# Reading a Rieske domain surface with an antibody, one mutation at a time

The surface targeted here poses a mixed chemical problem. Greasy side chains on neighbouring strands need to be covered by something equally greasy, yet acidic and basic groups sit among them, and the strand backbone has polar groups that need hydrogen-bonding partners. A binder has to satisfy all three demands at once.

The target is a bacterial Rieske domain-containing protein; domains of this family typically hold an iron-sulfur cluster. The binder is an antibody Fv, with a heavy chain (HC) and a light chain (LC). Everything below, structures and outcomes alike, was computed by a model that scores interfaces, and nothing was measured.

Target: MAEWKIIADECDLIEGNPVEVIINNKIILLIKTHSLVLGFEGLCPHQKARLVLGTFDGEWLHCPQHQAKFRLSDGLCGPGWVLPSLKKYQTKVDNGKVLILFDN

Starting design: VH: QVQLPESGPRLVKPSETLSLTCSVSGESITNDDQYWTWIRQHPGKGLEWIGNIHYTGSTNYSPSLKTRLTISIDTSKNQFYLRLNSATAADTAVYYCARLQFIESDSFVGGFGLDVWGQGTTVTVSS VL: DIVMTQSPLSLPVTPGEPASISCRSSQSLNPNVRIIWLDWYLQKPGQSPQLLIYLLSDRFSGVPDRFSGSGSGTYFTLKISRVEAEDVGVYYCMQQSQLPFTFGQGTKVEIK

The predicted pose of the binder on its target:
Amino acid sequence: MAEWKIIADECDLIEGNPVEVIINNKIILLIKTHSLVLGFEGLCPHQKARLVLGTFDGEWLHCPQHQAKFRLSDGLCGPGWVLPSLKKYQTKVDNGKVLILFDN
Amino acid sequence: QVQLPESGPRLVKPSETLSLTCSVSGESITNDDQYWTWIRQHPGKGLEWIGNIHYTGSTNYSPSLKTRLTISIDTSKNQFYLRLNSATAADTAVYYCARLQFIESDSFVGGFGLDVWGQGTTVTVSS
Amino acid sequence: DIVMTQSPLSLPVTPGEPASISCRSSQSLNPNVRIIWLDWYLQKPGQSPQLLIYLLSDRFSGVPDRFSGSGSGTYFTLKISRVEAEDVGVYYCMQQSQLPFTFGQGTKVEIK
Repeated sequence: MAEWKIIADECDLIEGNPVEVIINNKIILLIKTHSLVLGFEGLCPHQKARLVLGTFDGEWLHCPQHQAKFRLSDGLCGPGWVLPSLKKYQTKVDNGKVLILFDN
Repeated sequence: QVQLPESGPRLVKPSETLSLTCSVSGESITNDDQYWTWIRQHPGKGLEWIGNIHYTGSTNYSPSLKTRLTISIDTSKNQFYLRLNSATAADTAVYYCARLQFIESDSFVGGFGLDVWGQGTTVTVSS
Repeated sequence: DIVMTQSPLSLPVTPGEPASISCRSSQSLNPNVRIIWLDWYLQKPGQSPQLLIYLLSDRFSGVPDRFSGSGSGTYFTLKISRVEAEDVGVYYCMQQSQLPFTFGQGTKVEIK
């Protein structure tokens, strides 16, 4: 059953500066952009690269090991690669806490 | 309680392959939040990161070694391996295996650190 | 590759006094000063390295509070507020901001 879980304090998130958090043994990438907090699986589906070590150009998250990129709006892999979409989680901010909807 | 003993030949001839094993005890190596790492230390010098491997087989290599380097993993034996081809005297060093582990902080946001190290094994490349 | 440069390379200390080790990166490790992927390790004589500090300033479990890390941009500092005899060894900074991960060349701390 999916449930909302607190995973970070909002004050730890700075615009354009991704962080890693862990929940149920899964690494989650959190990124704040345009005053929204976005959450994704933190390891690239291709080679399990830590996406926090990649670059972010405002719309796309670039994998640090290769040229693959993932769109922040929906996790879709960009052109030139045949990779699964990056899993995107529902997130919200409540009372200064970041919550993620997590389906164990 | 987690231990990472390194093993393998202590003397390697030039042009031959340097091969080491890290045996992980006290936990399974099949965790997403861990990268299994090789690091070396040349005589009288500092530490050099060689590369790491995720339990899925995915690797990252130091660019300076990449053309000679293979890191591999056998989850059924709970071991990971270093293979460095075409050894030269410059490869003489103490070799460490280490665990890059996600570590939580008081603020939920965490980070990775090399929190467990093996004892190190000296490899000499010499005629 | 990001080059990490430590200063001083040798640091004679008197027990009970403070000590400070600096580490400089060849480029900014993170333009955001809050989250910086920089670690500190200590290699005591005859031992393997051990983790002291991760994420710039977080002490690893069991590390005494006399150790503190700080910094921003390209300049980072490990401070020991009151050096003890067991603090001797070689201290290394390491960046994890970008592959390949790189260590500083080390700072040897020894009793005067």

Residues are numbered sequentially along each chain, not by an antibody scheme. In the starting model, CDR-H3 supplied the greasy core: HC F102 and F108 covered target isoleucines, including I7 and I22, while V109 met V19. HC Y35 and S58 hydrogen-bonded to the target's backbone at K48 and Q47. On the light chain, R34 formed a salt bridge with D12, and W37 and F101 lay against V52 and L53.

Each variant was compared with the running best. A mutation that scored above it was kept; any other was undone.

## HC L100->R

L100 sits in CDR-H3, where it made only slight contact with the target's R50. Arginine put a positive charge there. The variant scored far below the starting design, and the model reached no trustworthy placement, so there were no new contacts to read. Repulsion between like charges at R50 is a likely contributor.

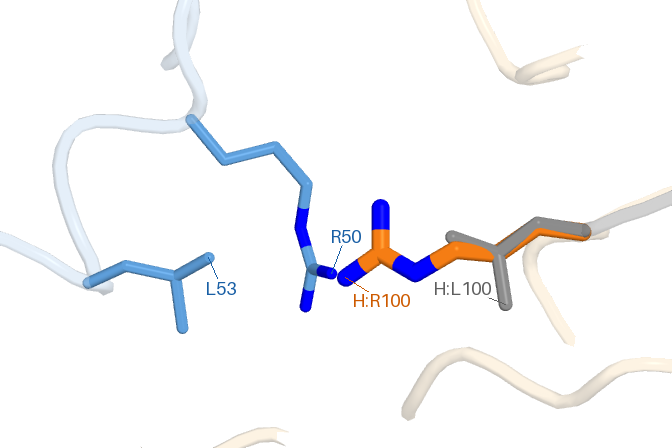
HC L100->R near the target's R50 and L53, laid onto the earlier design's pose, with the old side chain gray, the new one orange and the target's residues blue. In every panel, a dashed line is a polar contact in that particular model; the discussion ignores those that don't recur across predictions.

## HC V109->G

V109, also in CDR-H3, rested against the target's V19. Glycine removed its side chain. This variant was predicted to bind far worse, again without a reliable pose. The probable reason is the loss of greasy contact with V19, perhaps along with a more flexible loop.

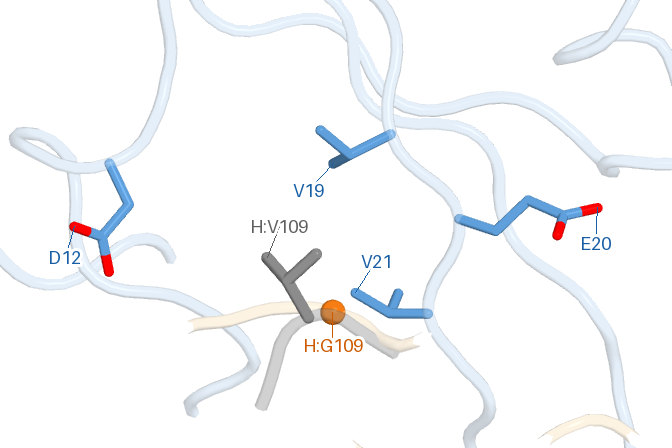
HC V109->G beside the target's D12, V19, E20 and V21.

## HC L100->G

Back at position 100, the side chain with its light contact to R50 was now deleted rather than charged. The result was far below the running best, with no dependable placement. Since L100 touched the target so little, lost contact hardly explains the drop; the side chain may matter more for supporting the loop.

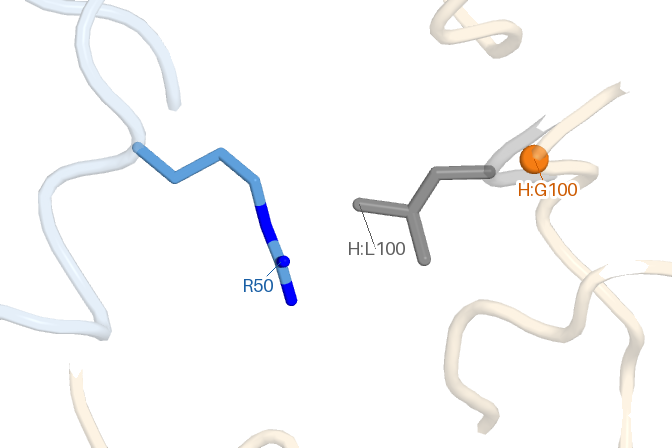
HC L100->G near the target's R50.

## HC F112->W

F112, late in CDR-H3, lay against the target's E20 and R50. Tryptophan is also aromatic, but larger. Far worse binding was predicted, and the model could not place the variant with confidence. The extra bulk may not have fitted between the loop and the target.

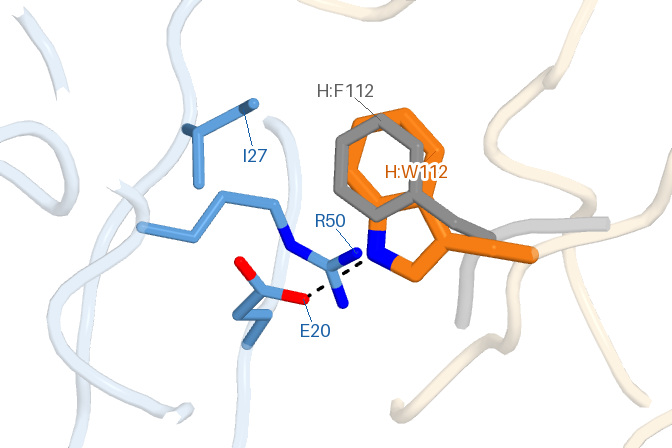
HC F112->W beside the target's E20, I27 and R50.

## HC L100->V

Valine kept position 100 greasy but made it shorter than leucine, which had only grazed R50. The variant still scored far below the running best, and no convincing pose emerged. Valine's shorter reach could be at fault, though the contacts do not settle it.

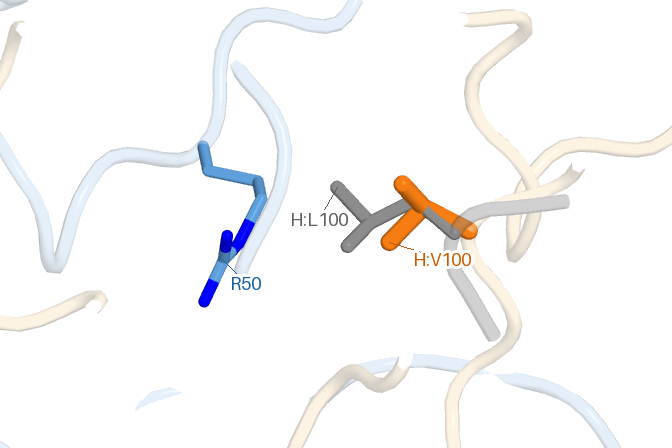
HC L100->V near the target's R50.

## LC R34->H

R34 is in CDR-L1, where it contacted the target's D12 and I14 and formed a salt bridge with D12. Histidine is smaller and mostly uncharged at neutral pH. The variant was predicted to bind worse, a plain loss rather than a large one. H34 still touched I14, but its contact with D12 was gone, so the missing charge pair is a reasonable explanation.

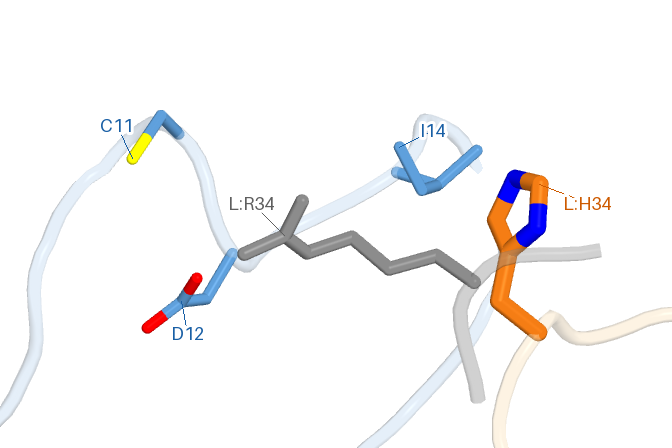
LC R34->H near the target's C11, D12 and I14.

## HC T59->L

T59, in CDR-H2, used its backbone to hydrogen-bond to the target's Q65. Leucine replaced a small polar side chain with a larger greasy one. The variant scored far below the running best and had no reliable pose. The contacts do not explain why, because leucine has the same backbone groups and could in principle make the same bond.

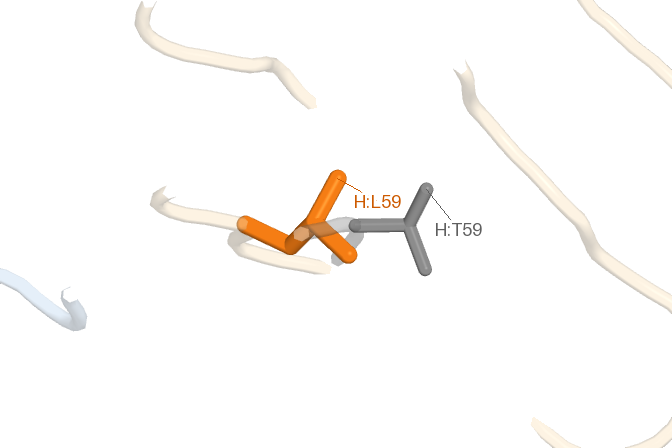
HC T59->L, with no target residue close enough to be drawn.

## HC F112->Y

This second mutation at position 112, where phenylalanine met E20 and R50, kept the ring and added a hydroxyl. Once more the predicted binding was far worse, with no confident placement. Tyrosine is nearly the same size as phenylalanine, so the added polar group may be poorly tolerated here.

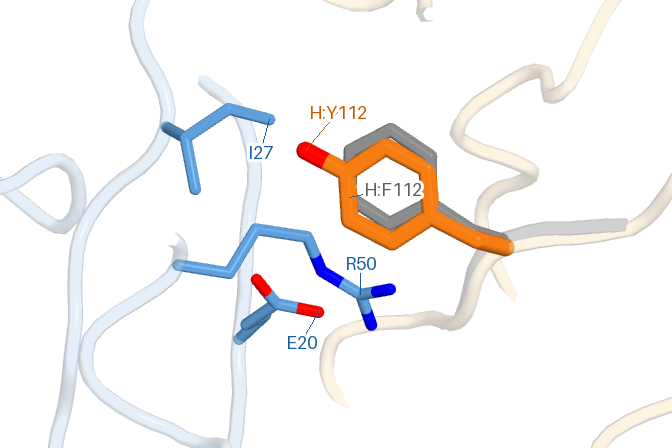
HC F112->Y beside the target's E20, I27 and R50, laid onto the earlier design's pose.

## HC L100->M

Methionine is greasy like leucine, but longer and unbranched at its tip. L100 still had only its slight contact with R50. This variant scored above the starting design and became the running best, so M100 was carried forward.

M100 itself touched R50 as lightly as leucine had. The differences lay elsewhere: HC D32 gained a salt bridge with the target's K26, and HC F112 now reached I27. The benefit may therefore be indirect, with the flexible methionine letting the loop settle differently.

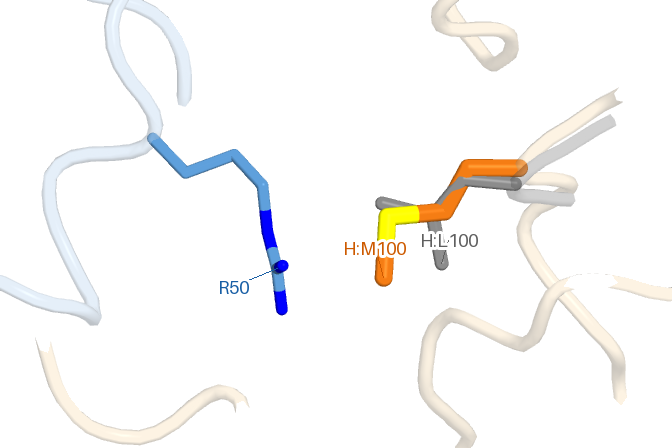
HC L100->M near the target's R50.

## HC T56->Y

T56, in CDR-H2, rested against the target's K48. Tyrosine offered a much larger aromatic surface. Against the running best, now carrying M100, it was predicted to bind far worse, and its pose could not be trusted. A likely cause is too little room for the larger side chain near K48.

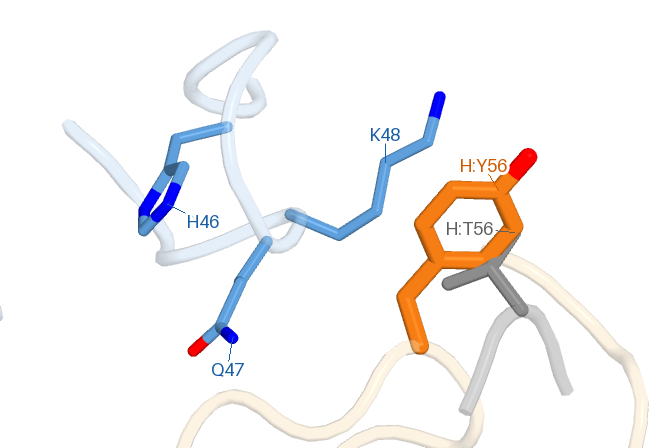
HC T56->Y near the target's H46, Q47 and K48.

## LC S97->N

S97, in CDR-L3, came only just within reach of the target's L53. Asparagine is larger and still polar. The variant scored far below the running best. N97 made the same faint contact with L53, while the salt bridge between HC D32 and the target's K26 disappeared. That loss may contribute, but the contacts do not show how a light-chain mutation would cause it.

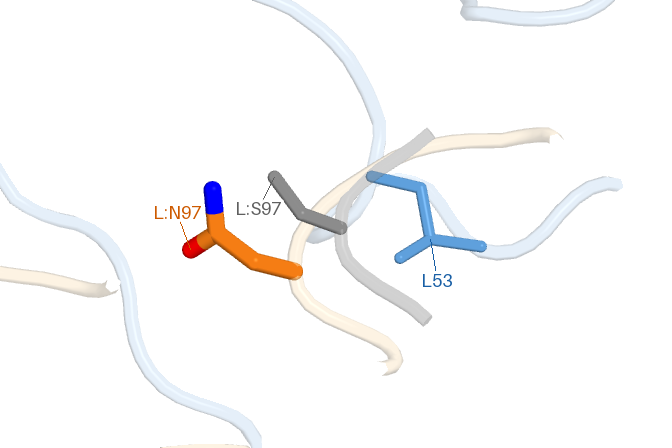
LC S97->N near the target's L53.

## LC N32->S

In CDR-L1, N32 lay against the target's N17. Serine is smaller but also polar. The two designs scored about the same, so the mutation was not kept. S32 still rested against N17, which suggests that the longer side chain adds little here.

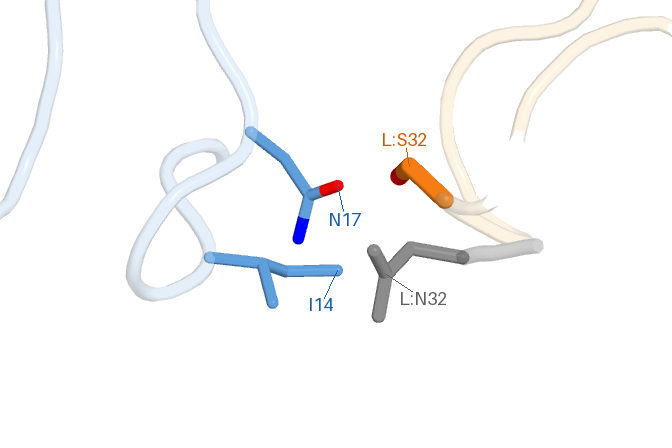
LC N32->S near the target's I14 and N17.

## HC F108->M

F108, in CDR-H3, covered the target's I6, I7, A8 and D9. Methionine kept the position greasy but gave up the aromatic ring. The variant was predicted to bind worse than the running best. M108 touched only I7 and A8, and this smaller footprint probably accounts for the loss.

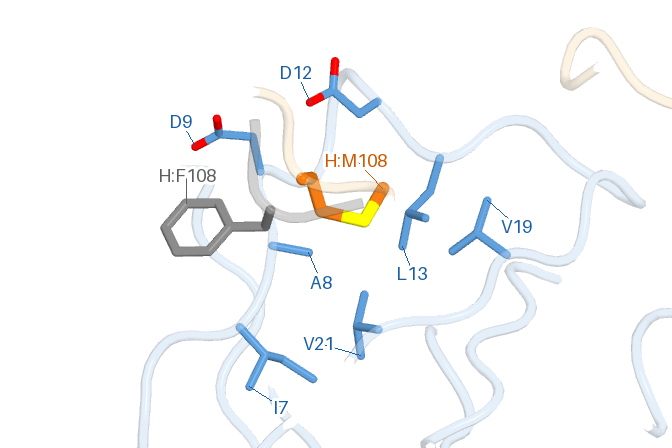
HC F108->M among target residues including I7, A8, D9 and V19.

## LC Q96->I

Q96, in CDR-L3, hydrogen-bonded to the target's R50. Isoleucine has a greasy side chain that cannot hydrogen-bond. The score fell far below the running best, with no believable pose. Losing a polar partner for R50 is the simplest explanation.

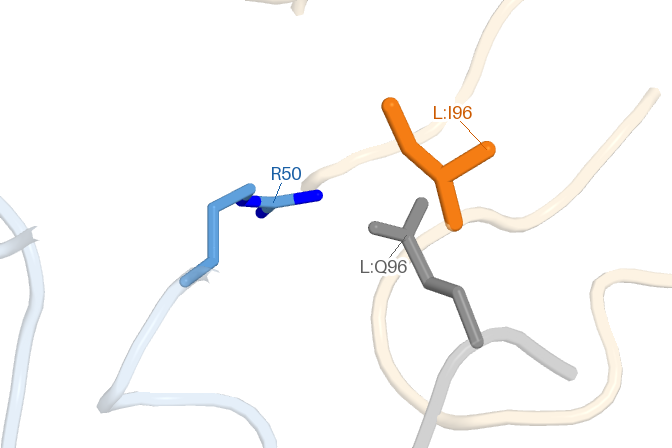
LC Q96->I near the target's R50.

## HC G110->R

G110, in CDR-H3, paired with the target's E20 through a hydrogen bond from backbone to backbone. Arginine added a long, charged side chain where there had been none. Far worse binding was predicted, and the model gave no firm placement. The new bulk probably disturbs the close approach of the two backbones.

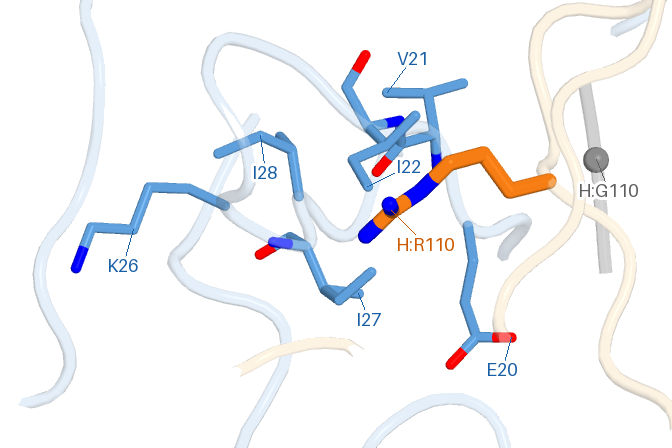
HC G110->R near target residues including E20, K26 and I27, laid onto the earlier design's pose.

## LC W37->Y

W37, in CDR-L1, lay against the target's V52 and L53. Tyrosine is a smaller aromatic with a hydroxyl. This variant scored above the running best and replaced it, so Y37 was kept alongside HC M100.

Y37 covered the same two residues, so the listed contacts do not explain the gain. A better fit for the smaller ring is possible, but unproven.

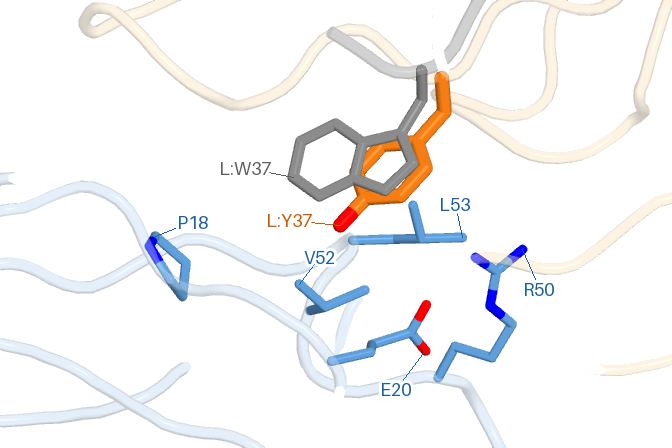
LC W37->Y beside the target's P18, E20, R50, V52 and L53.

## The final design

The overall best was this last variant, which combines HC L100->M with LC W37->Y. It scored far above the starting design, and its interface was modelled with confidence.

Final design: VH: QVQLPESGPRLVKPSETLSLTCSVSGESITNDDQYWTWIRQHPGKGLEWIGNIHYTGSTNYSPSLKTRLTISIDTSKNQFYLRLNSATAADTAVYYCARMQFIESDSFVGGFGLDVWGQGTTVTVSS VL: DIVMTQSPLSLPVTPGEPASISCRSSQSLNPNVRIIYLDWYLQKPGQSPQLLIYLLSDRFSGVPDRFSGSGSGTYFTLKISRVEAEDVGVYYCMQQSQLPFTFGQGTKVEIK

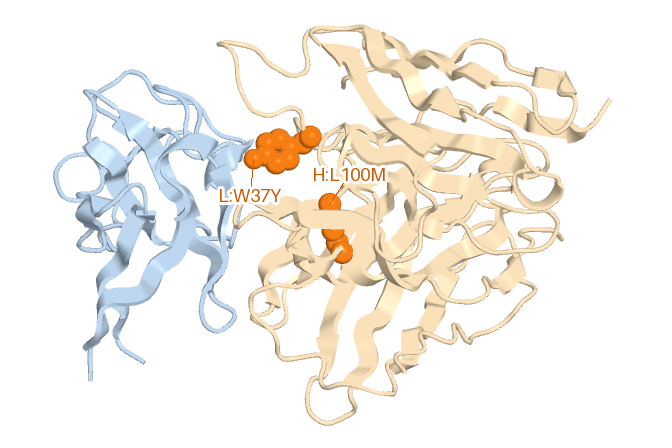
The whole final complex, with the target pale blue, the binder pale orange and the side chains that differ from the start shown as orange spheres.

## What this target wants from a binder

The predictions favor a greasy CDR-H3 centre. Position 108 does best with phenylalanine, which spreads over I6, I7, A8 and D9, and 109 needs more than glycine to cover V19. F102 covers E20, V21, I22 and I27 in the final model, but it was never varied. At 112, phenylalanine was favored over both tryptophan and tyrosine. At 110, glycine keeps its backbone pairing with E20, and a bulky charged side chain is best avoided.

Position 100 is sensitive despite its slight contact. Methionine was favored over leucine, while arginine, glycine and valine all fared far worse, so a long, uncharged, greasy side chain looks best.

Around this core, polar groups need partners. Glutamine at LC 96 serves R50, and isoleucine there is one to avoid. HC D32 pairs with K26 in the final model, though D32 itself was not tested. Arginine at LC 34 was favored over histidine; its salt bridge with D12 appeared at the start but not in the final model, where its backbone bonds to N17 instead, so the role of its charge remains uncertain.

At LC 37, tyrosine suits V52 and L53 better than tryptophan. LC 32 accepts asparagine or serine. The predictions also advise against tyrosine at HC 56, leucine at HC 59 and asparagine at LC 97, though the reasons are less clear, especially for the last two.